User: The target is a Crp/Fnr family transcriptional regulator from Betaproteobacteria. How does the starting minibinder sit on it?

Target: MFIDSRSAFQDDPVSLDSGEWLFEAGGMGSVWQLVKGALRLDRNDREGQRFMQIVLPGDLMGLELLAAYPYAYSARAIVPCEARRRPLSGEAERRLALMEGLVQQQRRGQDLVALRTGTAQDRLKHLLLLLAPDDTPWAGEGATCALPTIKDMAAIIDTAPETVSRIFANLKRTQILDTRQRQSASFSLSRLREAEWPSGMTRSDGPQRLAGVTVE

Starting design: MSRVERYRALKAIKREGPLSLQEYEAIERMEDALDAGDVEGARRVMERFVDEFDDPEARRRLRAIFRR

Advisor: Mainly through its second helix. All structures and outcomes here are predictions, with no affinity measurements behind them.

The binder's Leu21 nestles against the target's Leu147, Phe168 and Thr179, and Tyr24 against Ile150, Pro161 and Ser165; throughout, residues numbered above 68 are the target's and the rest the binder's. Gln22 hydrogen-bonds to the backbone of Thr179, Gln181 and Gln183, and Glu28 to Ser165, while Glu25 makes a salt bridge with Lys172.

Outside that helix, Leu19 pairs backbones with Ile150, Arg15's backbone bonds to Lys151, and Asp54 engages Arg182 and Gln183.

User: What happens on changing aspartate 54 to histidine?

Advisor: It is expected to help, making this variant the incumbent, the design to beat. This loop position gives up its salt bridge with Arg182 and hydrogen bond to Gln183, and Arg15 releases Lys151. Leu21 gains contact with Ile150, but the contacts do not clearly explain the benefit.

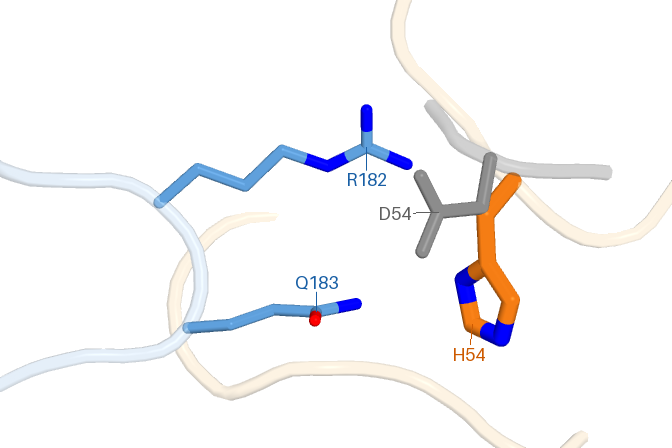
Aspartate 54 to histidine beside Arg182 and Gln183, with the old side chain gray, the new orange and target residues blue. Each close-up shows one of several predicted models, with close polar atoms joined by dashes; a bond that most other predictions lack is treated as absent in the text.

User: And phenylalanine 49 to glutamate?

Advisor: The variant is predicted to bind more tightly and becomes the incumbent. Phe49, in the third helix, has no lasting target contact, whereas glutamate forms a salt bridge with Arg182, the likely source of the gain.

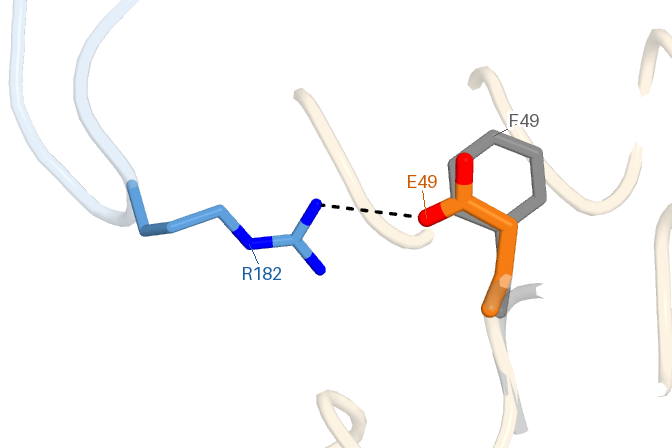
Phenylalanine 49 to glutamate, with the target's Arg182.

User: What about leucine 21 to methionine?

Advisor: That is expected to hurt badly, so leucine stays. Methionine keeps Ile150, Phe168 and Thr179 but loses Leu147, and Gln22 loses its bond to Gln183. Branched leucine probably fits this hydrophobic patch better than a flexible, unbranched chain.

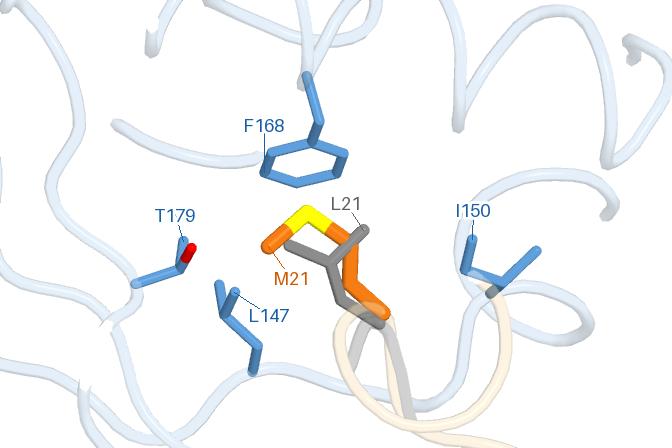
Leucine 21 to methionine among Leu147, Ile150, Phe168 and Thr179.

User: Proline 18 to lysine, together with glutamate 25 to tyrosine?

Advisor: The pair is predicted to be very damaging and is dropped. In the incumbent, loop residue Pro18 grazes Thr149 and Glu25 pairs with Lys172. The variant cannot be placed reliably, and neither edit can be blamed alone.

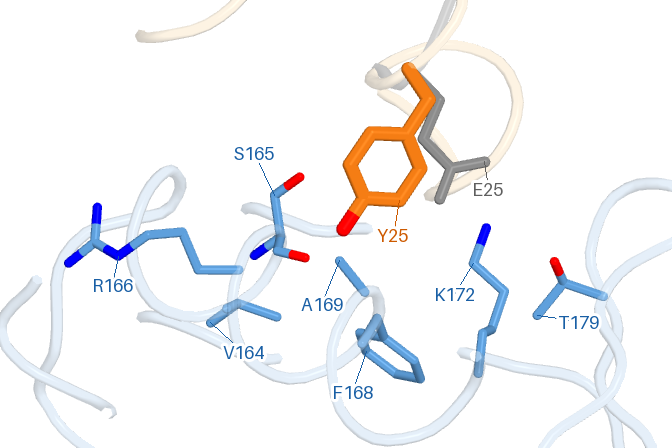
Glutamate 25 to tyrosine, overlaid on the earlier pose near Ser165, Phe168 and Lys172.

User: How does glutamate 16 to aspartate fare?

Advisor: It is predicted to be tolerated, with essentially no change, and the incumbent stands. Either acid at this first-helix position only brushes Lys151, so shortening it presumably costs little.

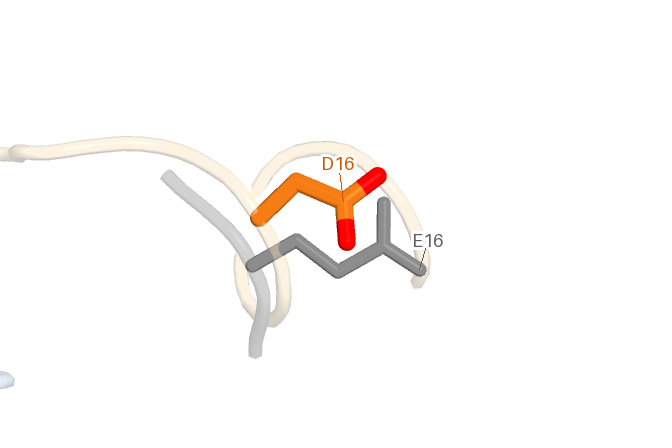
Glutamate 16 to aspartate, with no target residue near enough to draw.

User: Leucine 21 to proline, plus glutamine 22 to glutamate?

Advisor: This variant is predicted to bind far more weakly and is set aside. No dependable pose emerges. Proline could disturb Leu21's hydrophobic packing, while glutamate lacks the amide hydrogens that Gln22 can offer the backbone between Thr179 and Ser184. The round cannot separate these possibilities.

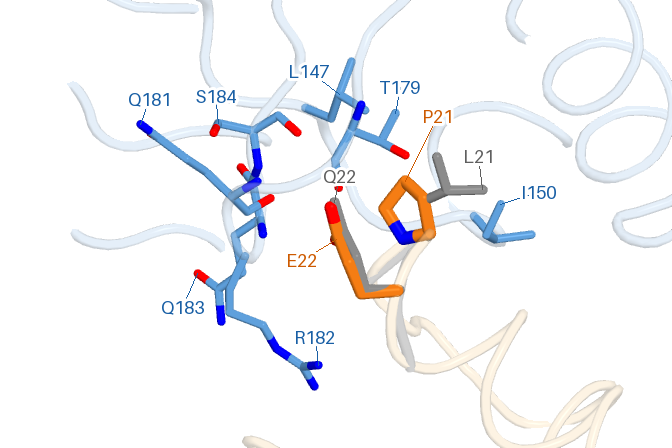
Leucine 21 to proline and glutamine 22 to glutamate, overlaid on the earlier pose near Leu147, Thr179 and Gln183.

User: And leucine 21 to glutamine with histidine 54 to leucine?

Advisor: Together they are expected to hurt greatly, so neither is kept. The binder's placement becomes uncertain. His54 only skims Gln183, making a polar group in Leu21's hydrophobic patch the likelier cause, though that is not isolated.

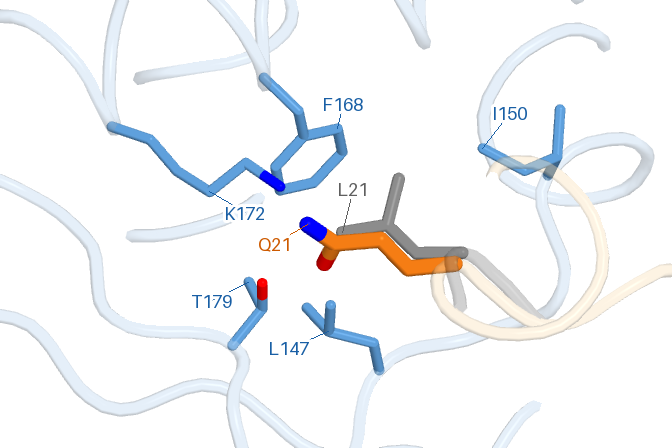
Leucine 21 to glutamine, overlaid on the earlier pose near Leu147, Ile150 and Phe168.

User: What of leucine 19 to isoleucine and glutamate 52 to aspartate?

Advisor: They are predicted to be severely damaging, and the incumbent holds. Position 19 keeps its backbone bond to Ile150, and Asp52 forms a salt bridge with Arg182, which Glu52 hardly reaches. Arg15 gains a bridge with Glu162 and Glu16 a backbone bond to Lys151, but Glu28 loses Ser165. Added contacts need not mean a better design.

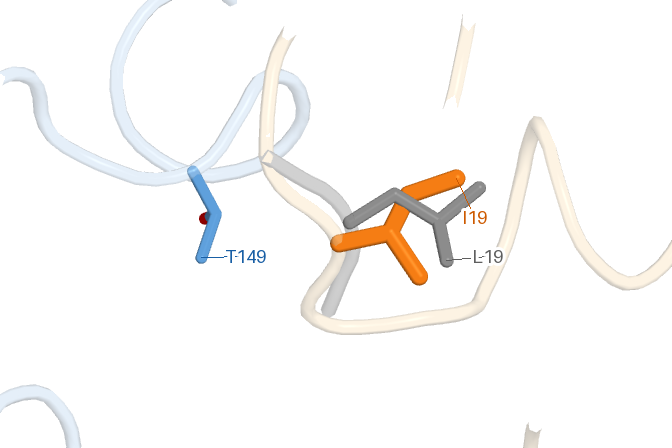
Leucine 19 to isoleucine beside Thr149.

User: Leucine 19 to methionine, on its own?

Advisor: It is predicted to bind much more weakly, so Leu19 remains. The loop's backbone bond to Ile150 survives, but Leu21 loses its packing there. Leucine's shape may help position the loop, although the contacts hardly explain so large an effect.

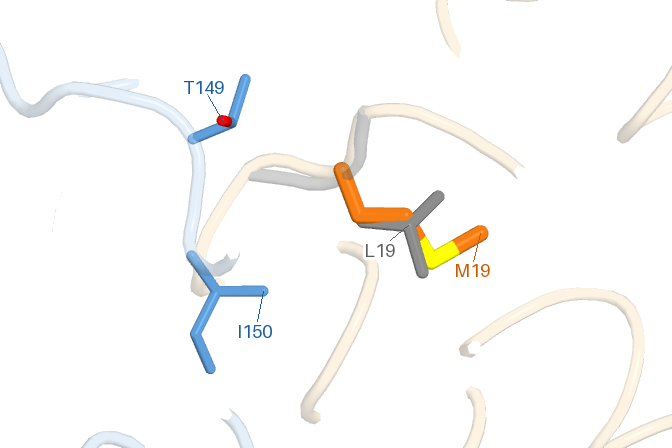
Leucine 19 to methionine, with Thr149 and Ile150.

User: Glycine 17 to arginine, alongside glutamate 25 to arginine?

Advisor: These are expected to hurt severely and are discarded. Gly17 lies in the loop by Lys151, and Glu25 pairs with Lys172. Arginines might repel both lysines, but there is no trustworthy pose to check.

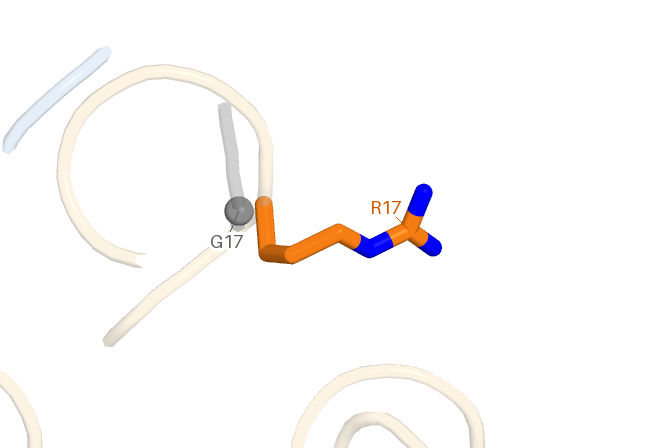
Glycine 17 to arginine, overlaid on the earlier pose with no target residue in drawing range.

User: How about glutamate 52 to tyrosine and histidine 54 to leucine?

Advisor: The combination is predicted to be advantageous, and both carry forward. Tyr52, in the third helix, rests against Arg182, which glutamate only grazes; Leu54, like histidine, scarcely meets Gln183. Arg15 regains Lys151, while Leu21 loses Ile150. An aromatic ring suits arginine's flat charged group, but neither edit earns sole credit.

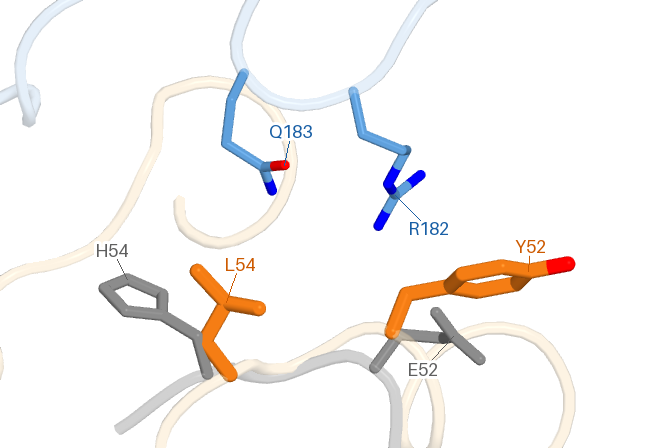
Glutamate 52 to tyrosine and histidine 54 to leucine, with Arg182 and Gln183.

User: Leucine 19 to asparagine, with serine 20 to phenylalanine?

Advisor: This round is predicted to be highly damaging, leaving the incumbent in place. There, Leu19 bonds to Ile150 and Ser20 lightly touches Thr149 and Gln183. The variant has no reliable placement, perhaps because the edits reshape the loop.

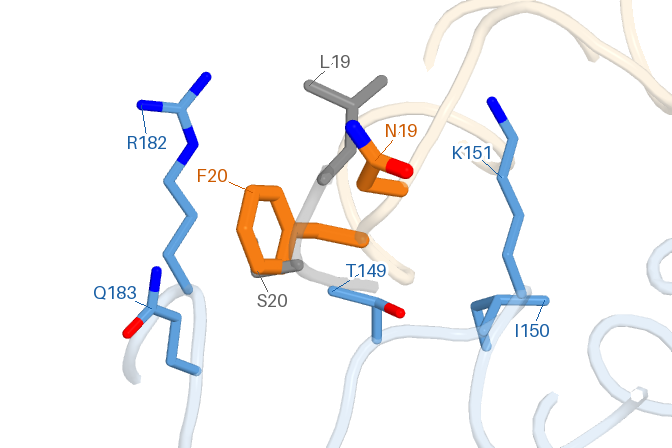
Leucine 19 to asparagine and serine 20 to phenylalanine near Thr149, Ile150 and Gln183.

User: And tyrosine 52 to tryptophan?

Advisor: It is expected to hurt a great deal, so tyrosine stays. Tryptophan makes no steady target contact, and Glu49's salt bridge with Arg182 disappears too. The larger ring apparently cannot take tyrosine's place against that arginine.

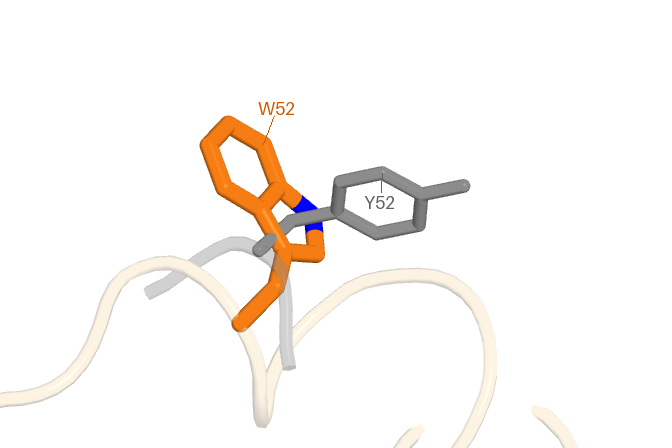
Tyrosine 52 to tryptophan, with the old binder overlaid on the new pose and no target residue close enough to draw.

User: What comes of proline 18 to aspartate and glutamate 25 to glutamine?

Advisor: The variant is predicted to bind more tightly and takes over as incumbent. Gln25 trades the Lys172 salt bridge for hydrogen bonds to Ser165's side chain and backbone. Asp18 brushes Lys151 as well as Thr149, Gly17's backbone bonds to Lys151, and Tyr24 adds packing against Glu162. Either edit, or both, could supply the benefit.

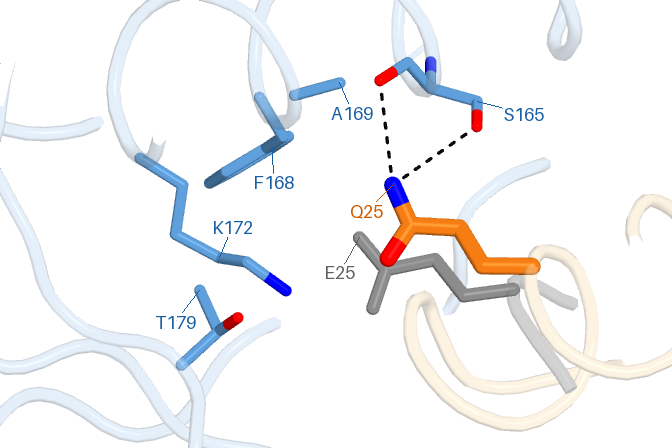
Glutamate 25 to glutamine near Ser165, Phe168 and Lys172.

User: Glutamate 16 to tyrosine?

Advisor: That is predicted to be very damaging and is not kept. The faint contact with Lys151 vanishes, as does Gly17's bond to it, and both Glu49 and Tyr52 lose Arg182. Such scattered losses suggest the binder shifts.

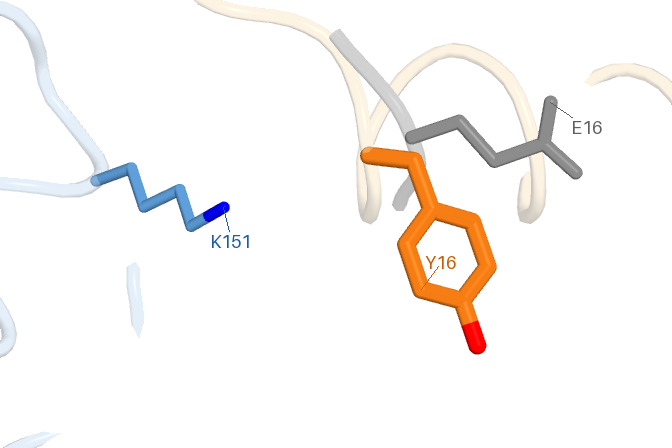
Glutamate 16 to tyrosine, with Lys151.

User: What about glutamate 28 to aspartate?

Advisor: It is predicted to bind more weakly, so Glu28 stays. Both acids hydrogen-bond to Ser165, leaving the difference unexplained, though the shorter chain may reach less comfortably.

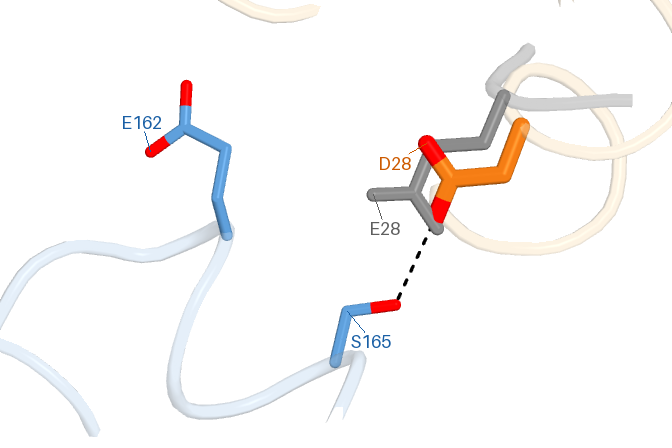
Glutamate 28 to aspartate beside Glu162 and Ser165.

User: And leucine 21 to tryptophan?

Advisor: It is expected to hurt substantially, and the incumbent remains. Tryptophan keeps Phe168 and Thr179 but exchanges Leu147 for Lys172 and Leu177. Gln22 loses its bonds to Thr179 and Gln183, Gln25 loses Ser165's side chain, and Arg29 approaches the similarly charged Lys172. The bulky ring probably displaces the helix.

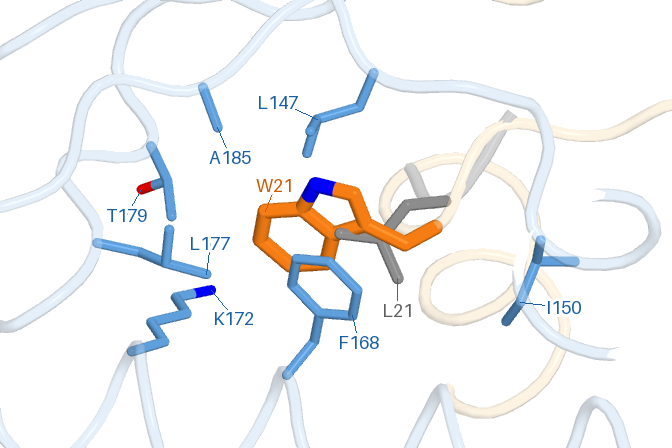
Leucine 21 to tryptophan among Leu147, Phe168, Lys172, Leu177 and Thr179.

User: Which design is best overall?

Advisor: The incumbent, which has a confidently modelled interface and is predicted to bind far more tightly than the start. It carries Asp18, Gln25, Glu49, Tyr52 and Leu54, the last now resting against Gln183.

Final design: MSRVERYRALKAIKREGDLSLQEYQAIERMEDALDAGDVEGARRVMEREVDYFLDPEARRRLRAIFRR

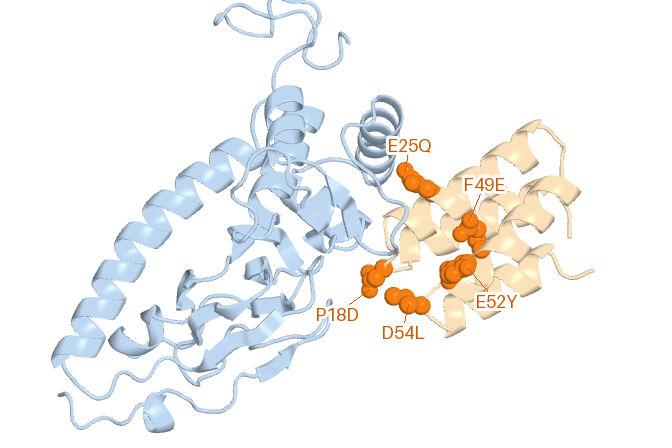
The final complex, with the target pale blue, the binder pale orange and side chains differing from the start as orange spheres.

User: What does this target want from a binder?

Advisor: The predictions favor leucine at 21, against Leu147, Phe168 and Thr179, and leucine at 19, where the backbone pairs with Ile150. Around them, they favor Gln22's amide for the target's loop backbone, and Gln25 and the longer acid Glu28 for Ser165. Tyr24 supplies aromatic packing, though no round tests it. Arg182 appears best served by an acid at 49 and tyrosine at 52. The gains with Gln25 and Tyr52 each come alongside another edit.

The predictions disfavor methionine at 19 or 21, tryptophan at 21 or 52, tyrosine at 16 and aspartate at 28. Paired edits also caution, less directly, against positive charge at 17, 18 or 25. Even similar side chains can be poor substitutes here, which suggests that shape matters alongside chemistry.